The target is the PCI domain of Protein xmas from Drosophila melanogaster.

Target sequence: DSKINAENLTKCLQTLKYMYHDLRIKGVPCPKEAEFRGYIVLLNLADANFLWDIGQLPAELQSCPEVRQAIQFYLALQDTNFVRFFQLLADKDTSYLSACILVNYFTRLRVLGLHRLIQAYRSPRKDEVSSLPLSYIAELLSFASEQEAADFVQHYGLQINEAGRVVLSRMHTVETEYKLPRQY

Starting minibinder sequence: GSRQAEAALEIYMNVKDPDLLENFKKLARQLIEKVEKYPDSEEAIKDLFYVGALANKAGFEKIDPELDKKVKDVLEKHSGYLSEKNLRLVFN

Co-folded model of the target and the binder:
């Protein structure tokens, strides 16, 4: 049932944006508007005008929980805070549709996150070898399964020992300098 | 280095794993020793500054007041390489 074509989702949400604009001019109430305005705002998460665009929304929508959540995702991306981003994604209030819109950010954040986890957890003494449970990495980087996490870490050259722990060696082919545009 | 200390404390603020805190402390002590051993090293002083600014933002004085004070004392002694704006990030 599963994967929504991101381009079709974008087209639908942009059409809905125009419909909400038109209906507000006509004074027609739209009970789900806050929810779908949240999705529309998430489409522009990387846009330099993100906060300005929120400021153009009707006042009651600027403070709704859905728009507040989108702002939280924006701030996490702005700070390249993968832990916060994936915690937000895992929140029980985060809808499946929000996750579908955000999927384009997952791979880059997971690569950056693995690099940062290696830096954070490696022993300061160069001759000591550190490891983390695969399940911990899978959870923190929001993989659907331990197998997906295993495939990911092995793709970047990390080994999984007999105890099911990822040995925290240097990643092989990672572009560690990928940064989100400052212009959100 | 300072990148490891930053990663450890940043993730610690979200996850609270004591192993990360201990790694941060070990790295901070290593940077203090480096600055004390090489007091003319602008690079070492700037590395310790970044760790001190992060520690200040995180409220590290409530976690380990002795180590927090040591970082600040060493930075204050060598403040000639740091602007007034930068010093406020650590001592604010």
């Amino acid at each position: 049932d599963s994967k929504i074509n991101a381009e079709n989702l974008t087209k639908c949400l942009q059409t809905l944006k125009y419909m909400y604009h038109d209906l507000r001019i006509k004074g027609v109430p739209c009970p789900k508007e806050a929810e779908f305005r949240g999705y529309i705002v998430l489409l522009n998460l990387a846009d330099a005008n993100f906060l300005w665009d929120i400021g153009q929304l009707p006042a009651e929508l600027q403070s709704c929980p859905e728009v507040r959540q989108a702002i939280q995702f924006y701030l996490a991306l702005q700070d390249t805070n993968f832990v916060r981003f994936f915690q937000l994604l895992a929140d029980k209030d985060t809808s499946y549709l929000s996750a579908c819109i955000l999927v384009n950010y997952f791979t880059r954040l997971r690569v950056l996150g693995l690099h940062r986890l290696i830096q954070a957890y490696r022993s300061p003494r160069k001759d000591e070898v550190s490891s983390l449970p695969l399940s911990y990495i899978a959870e923190l980087l929001s993989f659907a399964s331990e197998q997906e996490a295993a495939d990911f870490v092995q793709h970047y050259g990390l080994q999984i020992n007999e105890a099911g722990r990822v040995v925290l060696s240097r990643m092989h082919t990672v572009e560690t300098e990928y940064k989100l545009p400052r212009q959100y | 280095g300072s990148r490891q200390a930053e990663a450890a404390l940043e993730i610690y603020m979200n996850v609270k794993d004591p192993d990360l805190l201990e790694n941060f402390k070990k790295l901070a002590r290593q940077l203090i020793e480096k600055v004390e051993k090489y007091p003319d090293s602008e690079e070492a002083i700037k590395d310790l500054f970044y760790v001190g600014a992060l520690a200040n933002k995180a409220g590290f004085e409530k976690i380990d007041p002795e180590l927090d004070k040591k970082v600040k004392d060493v930075l204050e002694k060598h403040s000639g390489y740091l602007s007034e704006k930068n010093l406020r990030l650590v001592f604010n």

All structures and binding changes described here are computational predictions, not experimental observations.

## Candidate 1

Would the Val15Met variant outcompete the starting design for the target?

Result: No, it is predicted to lose. Val15, on the binder's first helix, rests against target Tyr136. With methionine there, the binder has no reliable modelled position on the target. The longer side chain may fit poorly where compact valine sits.

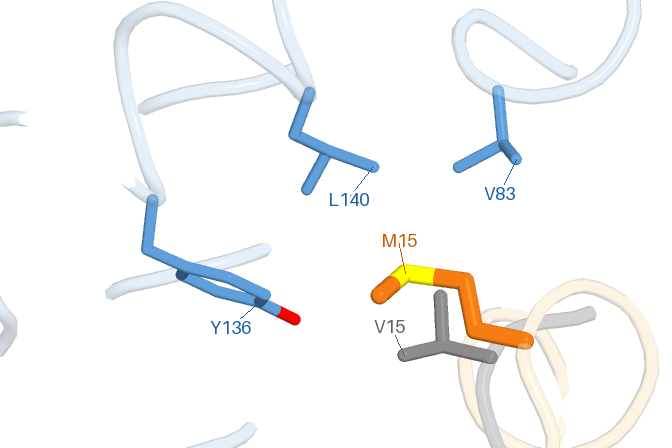
Val15Met is shown with the old side chain in gray, the new one in orange, and target Val83, Tyr136 and Leu140 in blue. Only one of the repeated predictions is pictured each time, with dashes for its possible hydrogen bonds; the description keeps to bonds found in a majority of the models.

## Candidate 2

Is the interaction with the target likely to be reinforced by Leu20Phe?

Result: No, the prediction is that it is undermined. Leu20, on the binder's second helix, nestles against target Ala120 and Tyr121. The variant's placement is uncertain, but since phenylalanine is also hydrophobic, its bulky, rigid ring is a plausible cause.

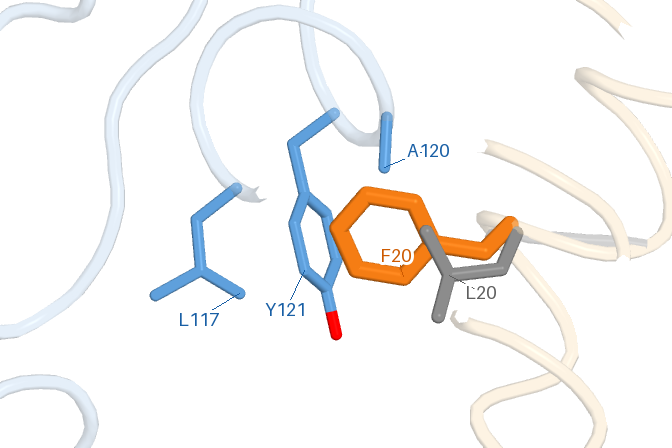
Leu20Phe is overlaid on the earlier pose, beside target Leu117, Ala120 and Tyr121.

## Candidate 3

What does Gln4Lys do to binding?

Result: It weakens predicted binding. Gln4, on the binder's first helix, hydrogen-bonds to the backbone of target Gln119, whereas the lysine variant yields no trustworthy complex. Added positive charge may be unwelcome near target Arg122.

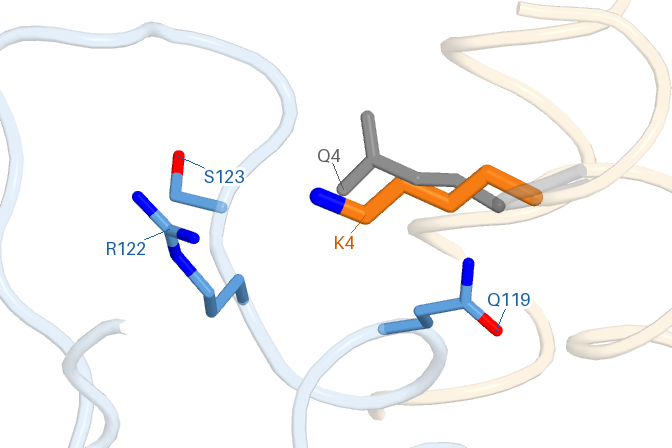
Gln4Lys is overlaid on the earlier pose, beside target Gln119, Arg122 and Ser123.

## Candidate 4

Would the Asn23Asp variant outcompete the starting design?

Result: No, it is expected to lose. Asn23, on the binder's second helix, hydrogen-bonds to the backbone of target Ala120 and Arg122 and touches Pro124. The variant cannot be placed with confidence. Aspartate has a similar shape but lacks the amide's hydrogen-bond donor, which may be what the target backbone needs.

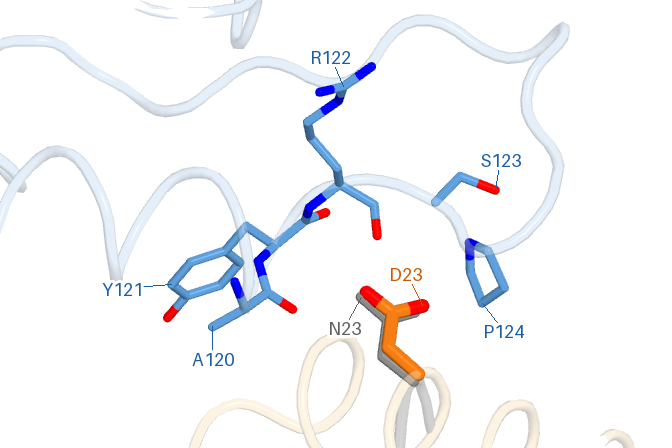
Asn23Asp is overlaid on the earlier pose, along target Ala120 through Pro124.

## Candidate 5

Is Asn23Ile likely to reinforce the interaction?

Result: No, it undermines the modelled interaction, and no dependable pose emerges. Isoleucine's branched, nonpolar side chain cannot replace asparagine's hydrogen bonds to the target backbone, which probably contributes. The starting design remains the best design so far.

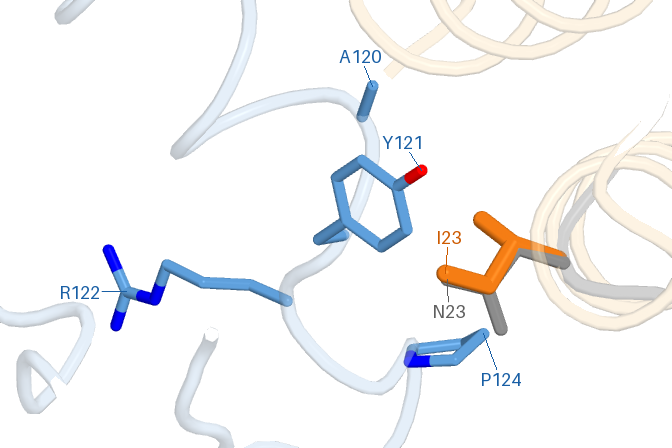
Asn23Ile is overlaid on the earlier pose, beside target Ala120, Tyr121, Arg122 and Pro124.

## Candidate 6

What does Arg3Glu do to binding?

Result: It greatly strengthens predicted binding and is carried forward. Arg3, on the binder's first helix, only grazes target Arg116 and Gln119, and glutamate just brushes Gln119. Meanwhile, contact with target Val83 passes from binder Ile11 to Val15. These small shifts do not explain so large a gain. A plausible cause is electrostatic, since a negative charge replaces a positive one beside an arginine-rich surface.

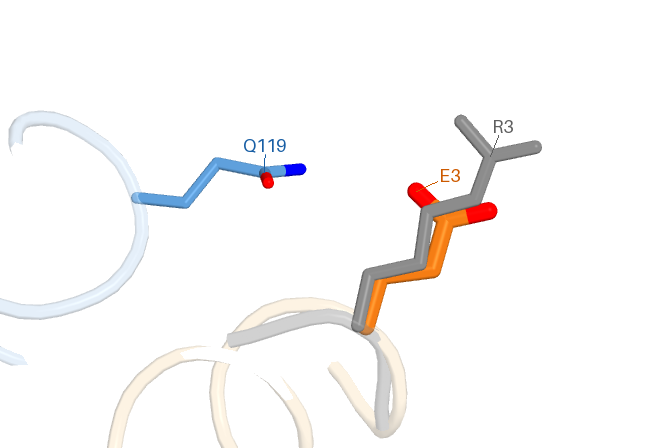
Arg3Glu is shown beside target Gln119.

## Candidate 7

Would adding Lys26Arg give a variant that outcompetes the best design so far?

Result: No, it is predicted to lose. Both side chains reach from the binder's second helix to target Pro124. However, binder Asn23 loses its own contact with that proline, and binder Gln4 loses a hydrogen bond to the backbone of target Arg122. The larger charged group may nudge the binder out of position.

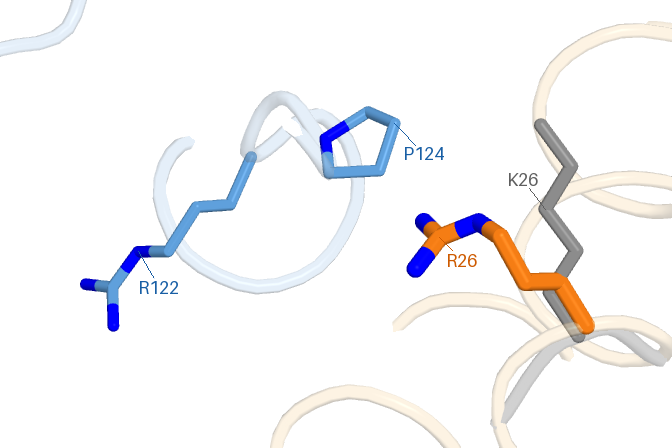
Lys26Arg is shown near target Arg122 and Pro124, with the old binder overlaid on the new pose.

## Candidate 8

Is the interaction likely to be reinforced by Asn23Met?

Result: No, it is predicted to be severely undermined. In the best design so far, Asn23 hydrogen-bonds to the backbone of target Ala120, Tyr121 and Arg122 and lies against Pro124. The methionine variant has no convincing pose, probably in part because its side chain cannot supply those bonds.

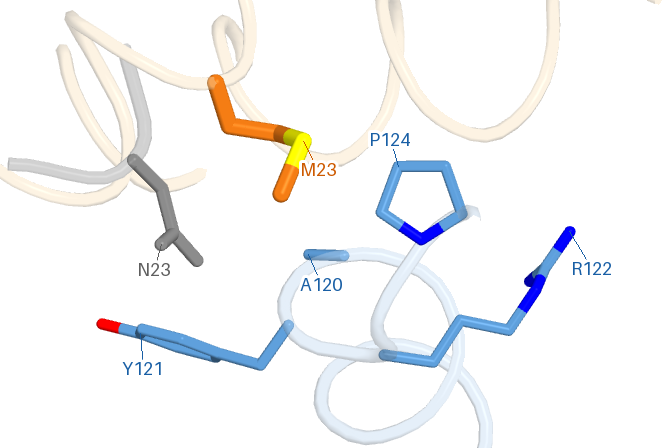
Asn23Met is shown with target Ala120, Tyr121, Arg122 and Pro124.

## Candidate 9

What does Leu20Arg do to binding?

Result: It sharply weakens computed binding. Leucine covers target Ala120 and Tyr121, while arginine leaves the binder's placement unresolved. A long, charged side chain seems ill suited to this nonpolar contact. Together with Leu20Phe, this suggests that both shape and chemistry matter here.

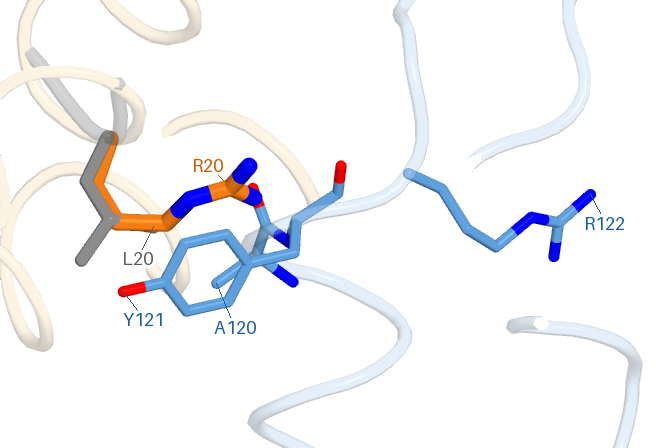
Leu20Arg is overlaid on the earlier pose, beside target Ala120, Tyr121 and Arg122.

## Candidate 10

Would the Lys26Ile variant outcompete the best design so far?

Result: Yes, it is predicted to win, and Lys26Ile is kept alongside Arg3Glu. Isoleucine retains lysine's contact with target Pro124 and also meets Arg125. It likely helps by offering a nonpolar surface to the proline ring while removing a positive charge near that arginine.

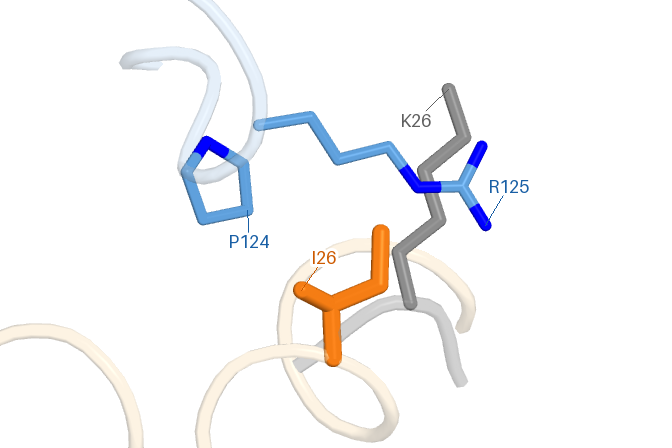
Lys26Ile is shown with target Pro124 and Arg125.

## Candidate 11

Is Gln4Asp likely to reinforce the interaction?

Result: Yes, the modelled interaction is reinforced, and Gln4Asp joins the best design so far. Glutamine's hydrogen bonds to the backbone of target Gln119 and Arg122 give way to a salt bridge with Arg122, while packing against Gln119 persists. The charge pair appears to outweigh the lost bonds, consistent with the setback from lysine here.

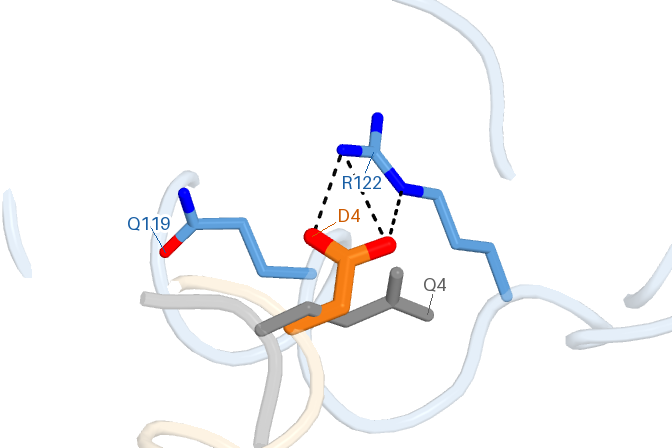
Gln4Asp is shown with target Gln119 and Arg122.

## Candidate 12

What does Asn23Trp do to binding?

Result: It greatly weakens predicted binding. Tryptophan lies against target Tyr121 and Pro124 but gives up asparagine's hydrogen bond to the Ala120 backbone. Elsewhere, binder Glu3 gains a hydrogen bond to target Gln119, and binder Asp4 packs against target Arg122. These additions apparently cannot make up for replacing a small, well-placed amide with a bulky ring.

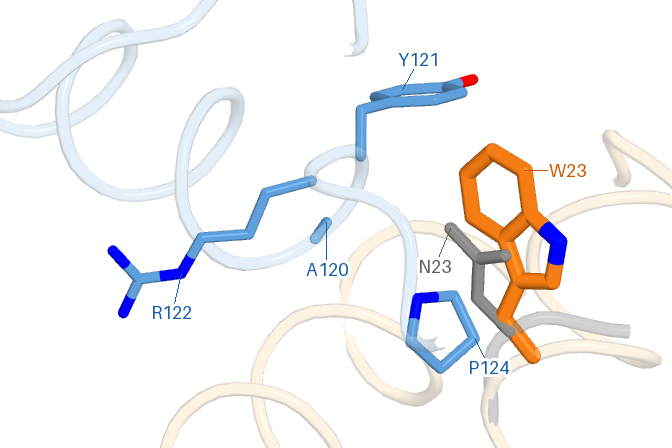
Asn23Trp is shown with target Ala120, Tyr121, Arg122 and Pro124.

## Candidate 13

Would the Leu27Arg variant outcompete the best design so far?

Result: Plausibly not; the predictions are about evenly matched, and leucine stays. On the binder's second helix, arginine preserves leucine's contact with target Pro124 and adds hydrogen bonds to the backbone of Arg122 and Ser123. Binder Leu89 also reaches target Tyr184. Repulsion between the new arginine and target Arg122 may cancel these gains.

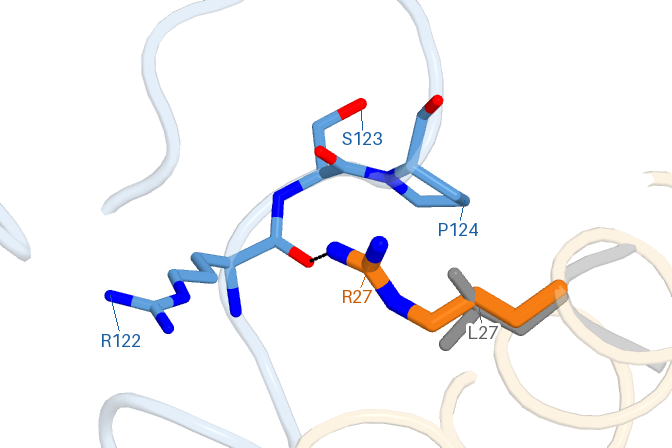
Leu27Arg is shown with target Arg122, Ser123 and Pro124.

## Candidate 14

Is the interaction likely to be reinforced by Tyr50Gly?

Result: No, it is expected to stay much as it is, and the mutation is not kept. Tyr50, on the binder's third helix, leans on target Arg182 and Tyr184, whereas glycine makes no lasting contact with the target. Removing the whole ring changes little, suggesting that this patch is peripheral.

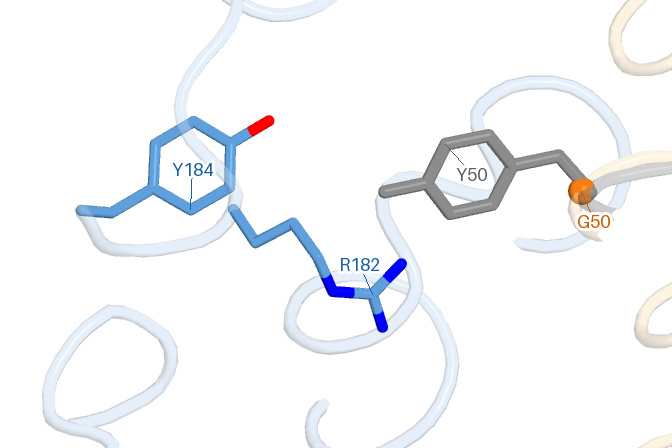
Tyr50Gly is shown with target Arg182 and Tyr184.

## Candidate 15

What does Glu10Gln do to binding?

Result: Nothing notable; predicted binding holds steady, and glutamate stays. Glu10, on the binder's first helix, forms a salt bridge with target Arg116. Glutamine instead hydrogen-bonds to that arginine and to the backbone of target Asp79, and touches Asn81. Binder Val15 also gains contact with target Tyr136. The new contacts may roughly repay the lost charge pair.

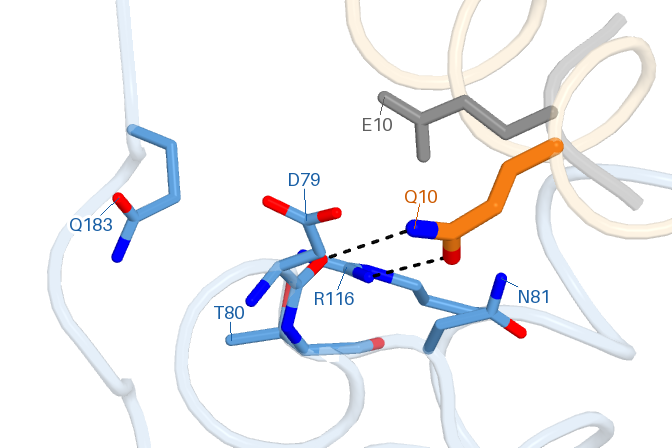
Glu10Gln is shown with target Asp79, Thr80, Asn81, Arg116 and Gln183.

## Candidate 16

Would the Tyr50Gln variant outcompete the best design so far?

Result: Plausibly not; the two are computed to be about level, and tyrosine stays. Glutamine loses the ring's packing against target Arg182 and Tyr184 and finds no consistent contact in return. As with glycine, this suggests that the packing contributes little.

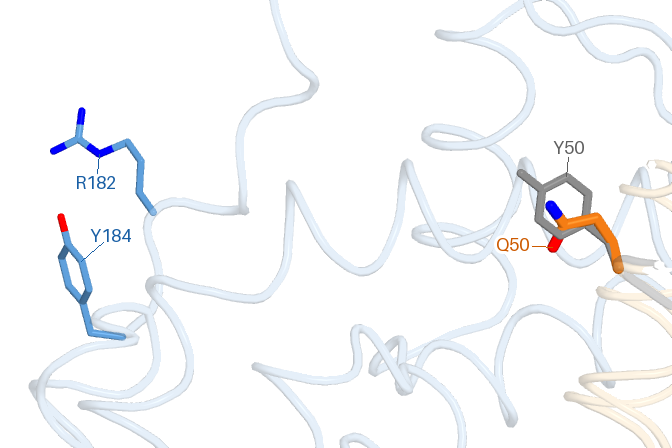
Tyr50Gln is shown with target Arg182 and Tyr184.

## What this target wants from a binder

The best design overall is Arg3Glu+Gln4Asp+Lys26Ile, which is predicted to bind far better than the starting design.

Final sequence: GSEDAEAALEIYMNVKDPDLLENFKILARQLIEKVEKYPDSEEAIKDLFYVGALANKAGFEKIDPELDKKVKDVLEKHSGYLSEKNLRLVFN

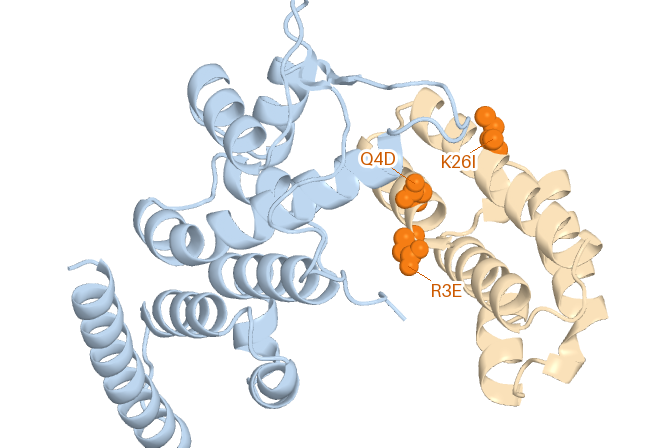
The final complex shows the target in pale blue and the binder in pale orange, with the side chains of Arg3Glu+Gln4Asp+Lys26Ile as orange spheres.

The predictions favor a binder whose first two helices complement the target's arginine-rich stretch from Arg116 to Arg125. That means acidic side chains at binder positions 3 and 4, the latter pairing with target Arg122, and a nonpolar isoleucine at position 26 against target Pro124.

They also favor keeping binder Asn23, a small amide that bonds to the target backbone, along with the modestly sized hydrophobic Val15 and Leu20. Binder Ala7, Ala8, Ile11, Asn14 and Asp17 line the modelled interface too, and Glu6 pairs with target Arg182, but no candidate tests them. Binder positions 10, 27 and 50 tolerate the substitutions tried without gaining from them.

The predictions argue against positive charge at binder positions 3, 4, 20 and 26, larger side chains at 15 and 20, and trading the amide at 23 for an acidic or hydrophobic group, even one that brings extra contacts.